A nanobody against Replication factor A protein 3 from Marasmiaceae

The surface covered by this nanobody lay mostly on the strands and loops of Replication factor A protein 3, with a small helical portion. It combined an acidic pair of residues with a stretch of exposed hydrophobic and polar side chains. All structures and binding effects described here were computed, and none was measured.

Target sequence: MDDKSPPVNSSMLPKFLGKKVRLTCKVINVNEQASRATVQASDGGDVVVQFYGDLEIKNTFIEVVGTVVDETTIKHEATINLGDELGM

Starting binder: QVQLVESGGGLVQAGGSLRLSCAASGSISSLDRMGWYRQAPGKQRELVAVIKNNGKAYYADSVEGRSTISSDNAKNTVYLQLSSLKPEDTAVYYCNARLILGGRLADYYDYWGQGTQVTVSS

A model of the two together, with the target as the first chain:
């Protein structure tokens, strides 16, 4: 169990610089050429996910596990796919 | 097509202060933020501080409380005031400008200065 990856939203990222976090988000766009994705966090703010391989995205809604590298960016470590719709 | 001109580095005794400056010129209408990164020998480049175009500033834990980033929008210049300097602050300091060129946060381009050495002696 990885209790050292607290759940965050976009406004919390600056408080976690250099630390591992979990971000529940909606995938907005993947820029494969730059190896970056734009995702929208639960507070409505956009976050950049920097990746170095396969993001393993299969759904619109995901949880990203990664390390915060700047005020808007998480360096990807893992993806948990949550589905294409959250709620009704 | 962004040029960054850095100044203010040098040798300083522990407990001292330095003010780093970085002036941006060129095609900067898409500027999202400017900031400072540093790299010590054998380490990866790390964020020190950034200031967004709306004036909001963010700091790494290692310098929070000992640094202030500010901007002079009329001159497209950002400043990093470092105080209570420690030997572990010794690094090359790089100015960064990030421009968002598309409609998405991930569609950005980073410009970098050549770096200025800060050396803190004990």
């Amino acid at each position: 169990m990885d209790d050292k990856s607290p759940p965050v939203n976009s406004s919390m990222l600056p408080k976690f610089l250099g630390k591992k976090v979990r971000l529940t988000c909606k995938v907005i766009n993947v820029n494969e050429q730059a190896s970056r994705a734009t995702v929208q966090a639960s507070d409505g703010g956009d976050v950049v996910v920097q990746f170095y391989g396969d993001l393993e995205i299969k759904n619109t809604f995901i949880e990203v596990v990664g390390t915060v590298v700047d005020e808007t960016t998480i360096k990807h470590e893992a993806t948990i796919n949550l589905g294409d719709e959250l709620g009704m | 097509q962004v040029q960054l001109v850095e100044s203010g580095g040098g040798l300083v005794q522990a407990g001292g202060s330095l003010r780093l400056s970085c002036a941006a010129s060129g095609s900067i209408s898409s500027l999202d933020r400017m900031g400072w990164y540093r790299q010590a020998p054998g380490k990866q480049r790390e964020l020190v501080a950034v200031i967004k175009n709306n004036g909001k500033a963010y700091y790494a834990d290692s310098v929070e409380g000992r640094s202030t980033i500010s901007s002079d929008n009329a001159k497209n210049t950002v400043y990093l005031q470092l105080s209570s300097l420690k030997p572990e602050d010794t690094a090359v300091y790089y100015c960064n400008a990030r421009l968002i060129l598309g409609g998405r946060l991930a569609d950005y381009y980073d410009y970098w200065g050549q770096g200025t050495q800060v050396t803190v002696s004990s």

Numbering runs sequentially along each chain and follows no antibody scheme. In the starting model, the binder's Arg33, Lys52 and Arg98 formed salt bridges with the target's acidic pair, Asp70 and Glu71. Binder residues 104 to 108, in CDR3, lay across the target around Asn29, Arg36 and Val48. Each round altered the template, meaning the best design so far, which was replaced only when a variant surpassed it.

With Arg33Ile in round 1, the predicted association with the target deteriorated sharply. This CDR1 arginine had formed salt bridges with the target's Asp70 and Glu71, and without it the binder could not be placed reliably. Isoleucine is shorter and uncharged, so it probably left the acidic pair short of a partner.

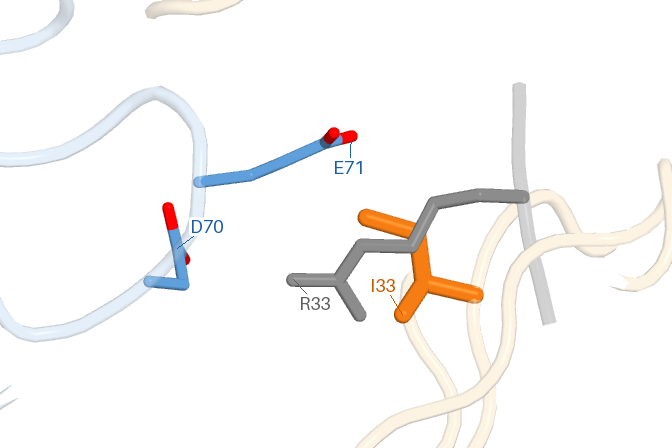
Arg33Ile beside the target's Asp70 and Glu71, with the old side chain in gray, the new one in orange and target residues in blue. Only one of the repeated predictions is pictured each time, with dashes for its possible hydrogen bonds; the text counts only contacts that most of the models share.

For Lys52Thr and Asp107Thr together in round 2, the computed verdict was strongly unfavorable. Lys52 in CDR2 had paired with the target's Glu71, and Asp107 in CDR3 had hydrogen-bonded to its Asn31. Threonine carries neither charge and has little reach. No dependable complex emerged, and the loss could not be divided between the changes.

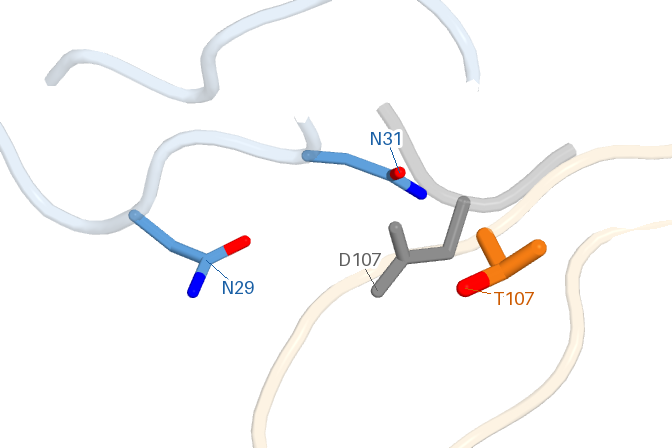
Asp107Thr, overlaid on the template's pose, near the target's Asn29 and Asn31.

Once Tyr58Arg and Tyr108Phe were in the sequence in round 3, predicted affinity was much lower. Tyr58 in CDR2 had rested against the target's Pro14 and Glu71, while Tyr108 in CDR3 had lain against its Arg36 and hydrogen-bonded to it through both backbone and side chain. The changes removed a ring at one site and a hydroxyl at the other, and the binding mode became uncertain.

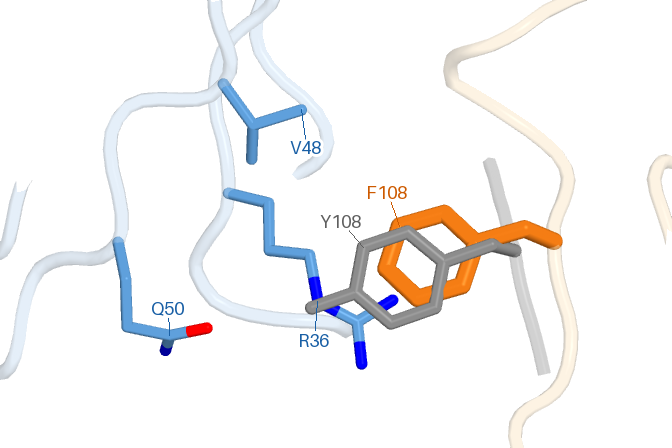
Tyr108Phe, overlaid on the template's pose, near the target's Arg36, Val48 and Gln50.

Round 4 entered Tyr58Pro with Asp107Glu, and the verdict was an impaired binder in the model. Proline could not offer a broad aromatic face to the target's Pro14 and may have strained the CDR2 backbone. Glutamate kept the charge at 107 but lengthened the side chain that had met the target's Asn31. With no trustworthy placement, either change could have been responsible.

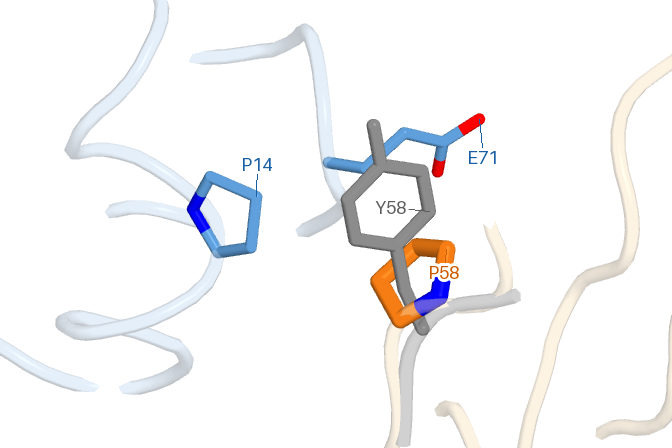
Tyr58Pro, overlaid on the template's pose, near the target's Pro14 and Glu71.

In the presence of Tyr58Arg alone in round 5, modelled binding appeared greatly diminished. The binder again found no settled position, so this change was sufficient for a loss like that of round 3. Although the target's Glu71 was close, a positive charge apparently could not replace the ring that had covered it and Pro14.

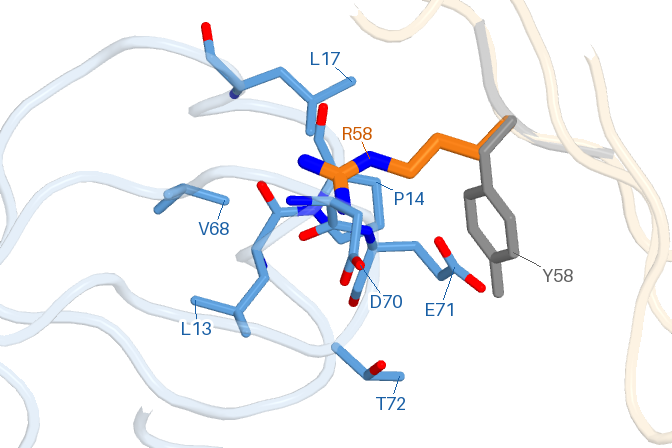
Tyr58Arg, overlaid on the template's pose, among target residues including Pro14, Leu17, Asp70 and Glu71.

Tyr58Asn and Arg98Ala, placed in the template in round 6, shifted predicted binding unfavorably. Arg98 in CDR3 had formed a salt bridge with the target's Asp70, which alanine cannot do, and asparagine offered far less surface than tyrosine. The complex was poorly defined, and the two effects were not separable.

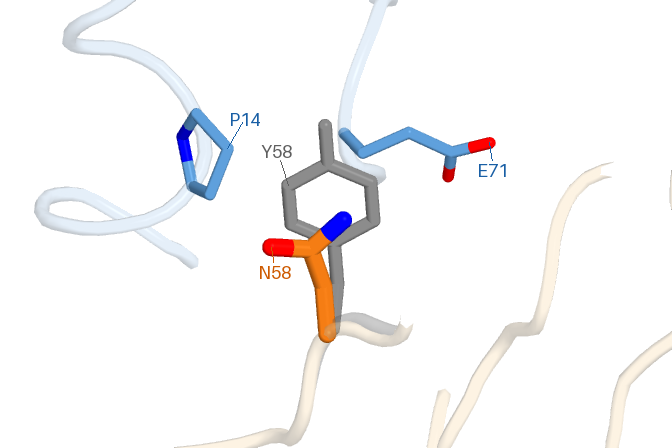
Tyr58Asn, overlaid on the template's pose, near the target's Pro14 and Glu71.

With Tyr108Thr in round 7, the computed association deteriorated. No reliable arrangement of the chains was found. Threonine retained a hydroxyl, but probably could neither reach as far as the tyrosine's nor lie along the target's Arg36 as the ring had.

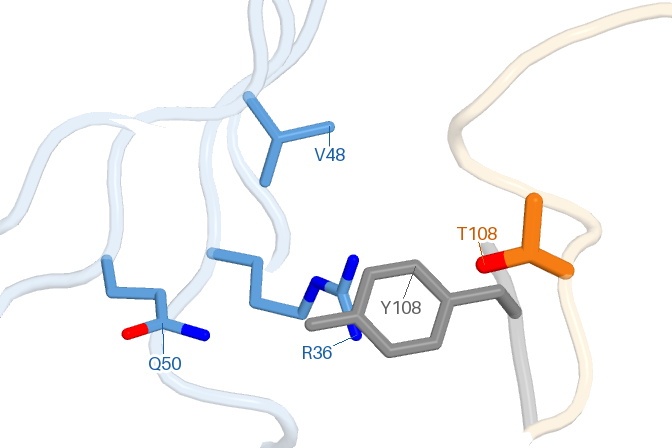
Tyr108Thr near the target's Arg36, Val48 and Gln50.

For Ala57Thr in round 8, the predicted verdict was favorable. Neither residue at this CDR2 position kept a consistent contact with the target, so the contacts did not explain the gain. Threonine suits extended backbone and might have steadied the neighboring Tyr58, but that was conjecture. Thr57 joined the template.

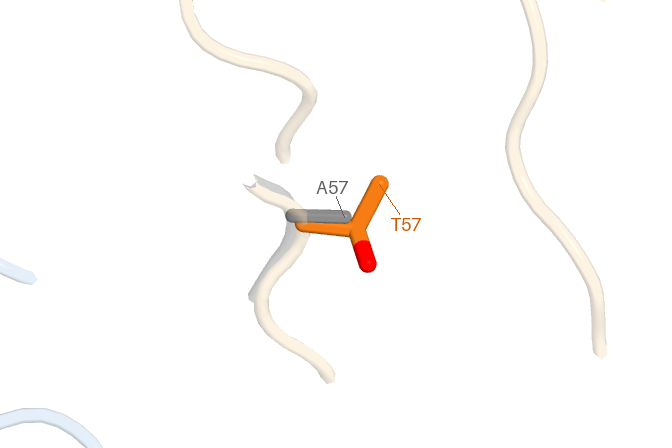
Ala57Thr, with no target residue close enough to be drawn.

Once Tyr58Lys and Arg98Tyr were introduced in round 9, expected affinity was far lower. The binder lost the ring against the target's Pro14 and the salt bridge from 98 to its Asp70, and could no longer be positioned with confidence. The variant still had a positive charge and a tyrosine, but in exchanged places, which suggested that location mattered more than composition.

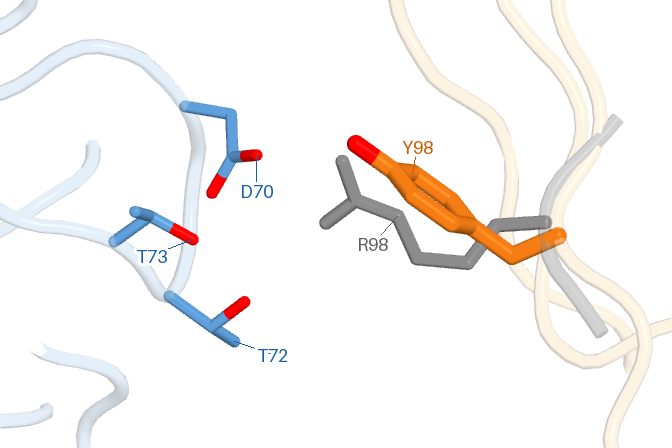
Arg98Tyr, overlaid on the template's pose, near the target's Asp70, Thr72 and Thr73.

Round 10 entered Lys52Phe, and the model's verdict was a severely impaired binder. Lys52 had both lain against the target's Glu71 and paired with its charge. Phenylalanine could supply bulk but no salt bridge, which plausibly explained why the complex was left unresolved.

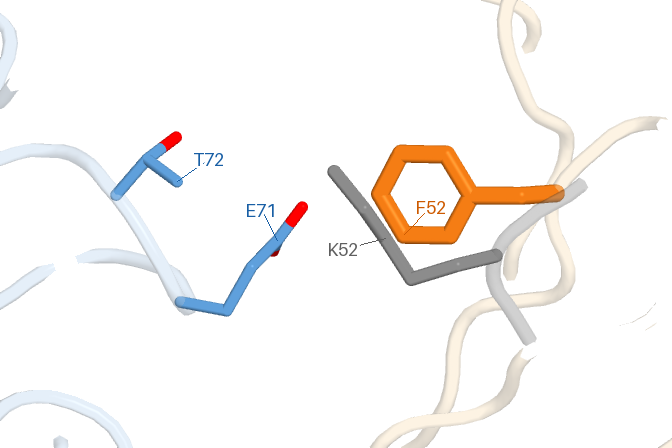
Lys52Phe near the target's Glu71 and Thr72.

In the presence of Leu105Ile in round 11, predicted binding appeared enhanced. This CDR3 leucine had touched the target's Asp46, Val47, Val48 and Thr72, and isoleucine kept all but Thr72. Since no new partner appeared, the gain may have come from a better fit of the branched side chain against the strand, or from a stiffer loop. Ile105 was carried forward.

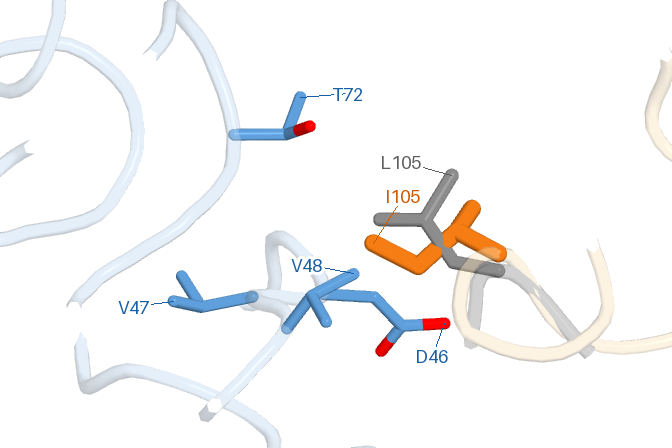
Leu105Ile against the target's Asp46, Val47, Val48 and Thr72.

Arg98Ser and Ile105Leu, placed in the template in round 12, shifted computed binding strongly for the worse, and no clear binding mode remained. Leucine at 105 had already supported a well-defined complex in the earlier template, which differed from this variant only at 98. The larger cause was therefore probably serine's inability to pair with the target's Asp70.

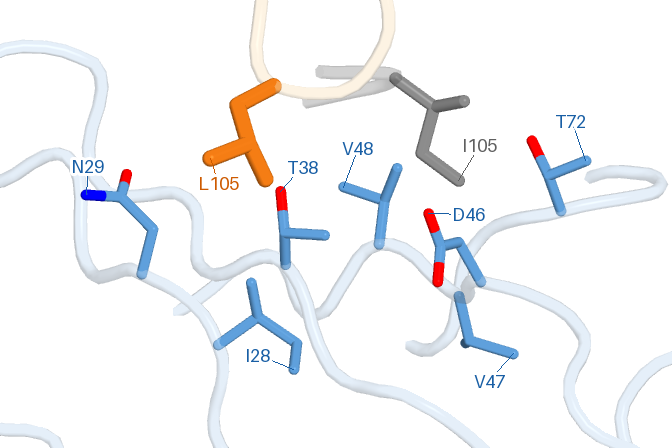
Ile105Leu, overlaid on the template's pose, among target residues including Asp46, Val47, Val48 and Thr72.

With Arg33Thr and Tyr58Asp in round 13, the modelled association deteriorated greatly. Threonine gave up the salt bridges to the target's Asp70 and Glu71, while aspartate put a negative charge where a ring had met Glu71. Both plausibly worked against an acidic surface, but the uncertain structure could not show how much each mattered.

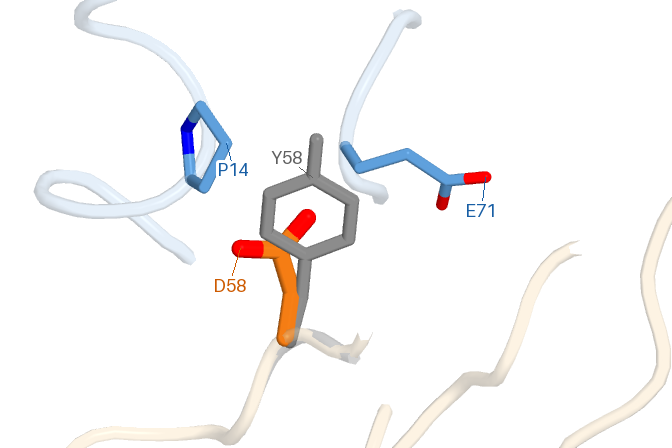
Tyr58Asp, overlaid on the template's pose, near the target's Pro14 and Glu71.

For Arg98Asn alone in round 14, the predicted verdict was strongly unfavorable. The binder had no dependable position without the salt bridge from 98 to the target's Asp70. Asparagine can donate hydrogen bonds, so polarity alone seemed insufficient, and the position probably needed arginine's charge and length.

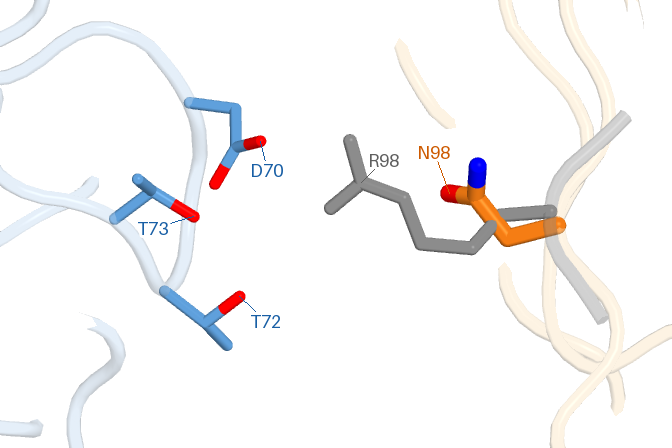
Arg98Asn, overlaid on the template's pose, near the target's Asp70, Thr72 and Thr73.

Once Ile105Phe and Tyr108Trp were in the sequence in round 15, computed affinity was much lower. The complex stayed defined, but Phe105 lost the target's Val47, and Trp108 reached its Thr73 while giving up the side-chain hydrogen bond to Arg36. Nearby, the binder's Arg104 traded contact with Asn29 for a salt bridge to Asp46, and its Ala106 left Val48. The two larger rings seemed to have disturbed the seating of CDR3, and the new contacts did not compensate.

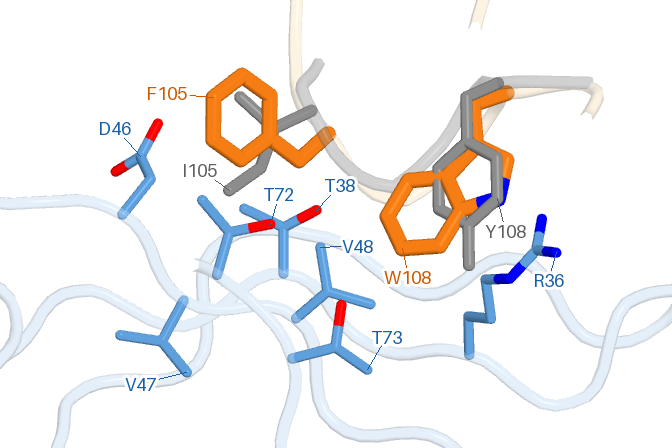
Ile105Phe and Tyr108Trp among target residues including Arg36, Asp46, Val47, Val48 and Thr73.

Round 16 entered Arg33His with Ala106Pro, and the predicted verdict was a badly impaired binder. Histidine is shorter than arginine and mostly neutral, a poor match for the target's acidic pair. Ala106 in CDR3 had nestled against the target's Arg36, Thr38 and Val48, with a backbone hydrogen bond to Arg36. Proline lacks a backbone amide hydrogen and restricts loop shape, so either change might have explained the lack of a convincing complex.

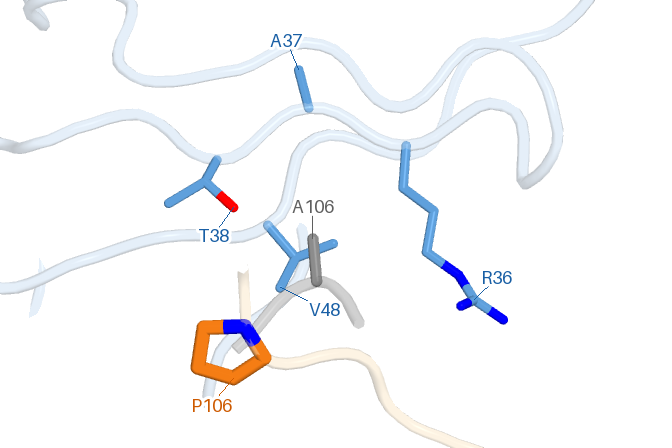
Ala106Pro, overlaid on the template's pose, near the target's Arg36, Ala37, Thr38 and Val48.

In the presence of Lys52Arg in round 17, modelled binding appeared essentially unaffected. Arginine kept the salt bridge to the target's Glu71. Close packing against that residue passed from the binder's positions 50 and 52 to its Arg33, its Asp32 no longer sat near Glu71's like charge, and Ile105 exchanged the target's Val47 for Thr72. Set beside round 10, this suggested that positive charge was the main requirement at 52. The template kept lysine.

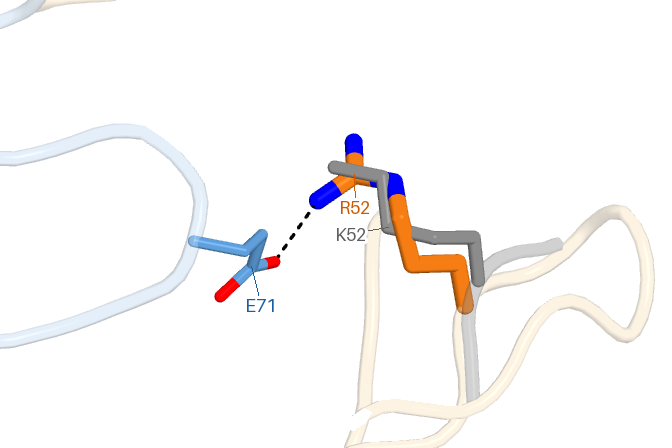
Lys52Arg beside the target's Glu71.

Tyr58His, placed in the template in round 18, shifted predicted binding unfavorably. Histidine still touched the target's Pro14 and Glu71, and it was the only replacement at 58 seen in a well-defined complex. An aromatic ring thus seemed able to preserve the arrangement, though this smaller, more polar one probably covered the surface less well.

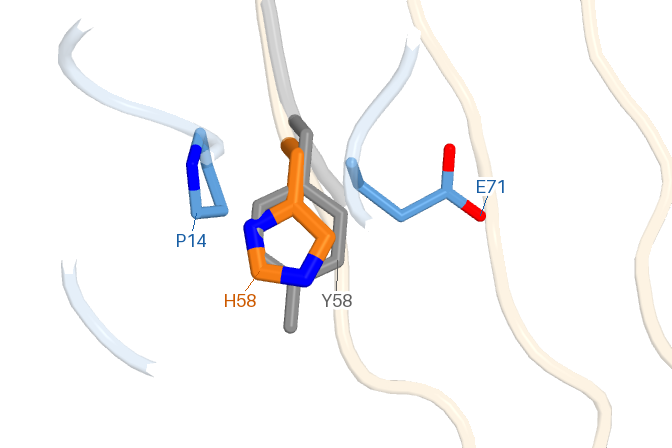
Tyr58His against the target's Pro14 and Glu71.

With Arg104Tyr and Tyr109Glu in round 19, the computed association improved. In CDR3, Tyr104 kept the arginine's contacts with the target's Asn29 and Thr38 and added Ile28, a hydrophobic neighbor suited to a ring. Position 109 had no lasting target contact before or after. The added packing was a plausible explanation, but neither change was tried alone. Both were carried forward.

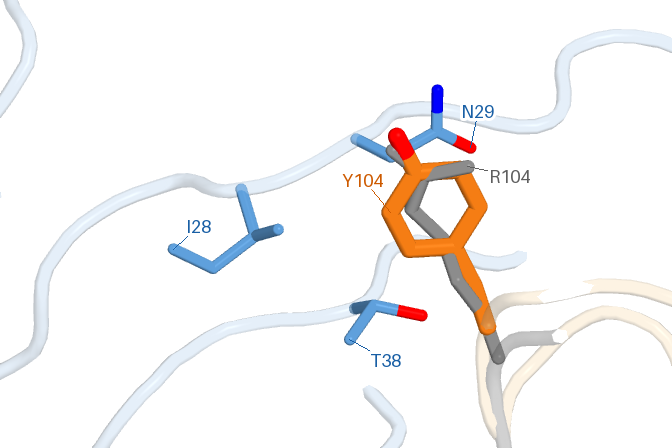
Arg104Tyr against the target's Ile28, Asn29 and Thr38.

The best design overall carried Ala57Thr, Arg104Tyr, Leu105Ile and Tyr109Glu. It was predicted to bind far better than the starting nanobody, with a confidently modelled interface.

Final binder: QVQLVESGGGLVQAGGSLRLSCAASGSISSLDRMGWYRQAPGKQRELVAVIKNNGKTYYADSVEGRSTISSDNAKNTVYLQLSSLKPEDTAVYYCNARLILGGYIADYEDYWGQGTQVTVSS

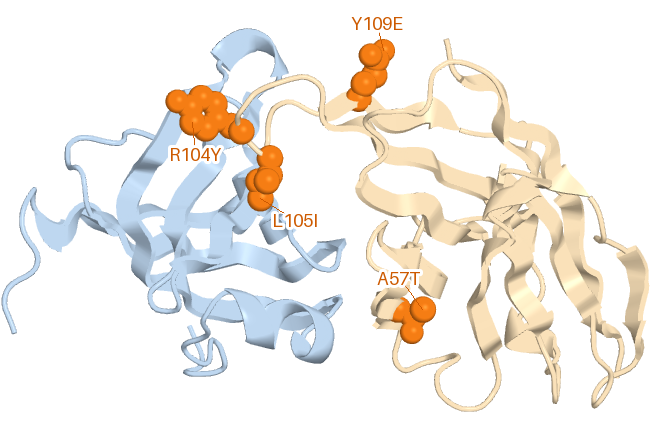
The whole final complex, with the target in pale blue, the binder in pale orange and side chains that differ from the start as orange spheres.

Taken together, the predictions favored long, positive side chains around the target's Asp70 and Glu71: arginine at binder positions 33 and 98, and lysine or arginine at 52. They favored tyrosine at 58 against the target's Pro14 and at 108 against its Arg36. CDR3 did best with isoleucine at 105 on the target's Asp46 to Val48, and with Tyr104 by its Ile28, accompanied by Glu109. Thr57 helped without an evident contact. The binder's Ala106 and Asp107 held hydrogen bonds to the target but were varied only alongside other changes, while its framework contacts, Leu47 with Leu17 and Asp70, and Asp61 with Lys19, went untested. The predictions argued against removing any of the three positive charges, giving up the tyrosine at 58, shrinking 108, or enlarging 105 and 108 together.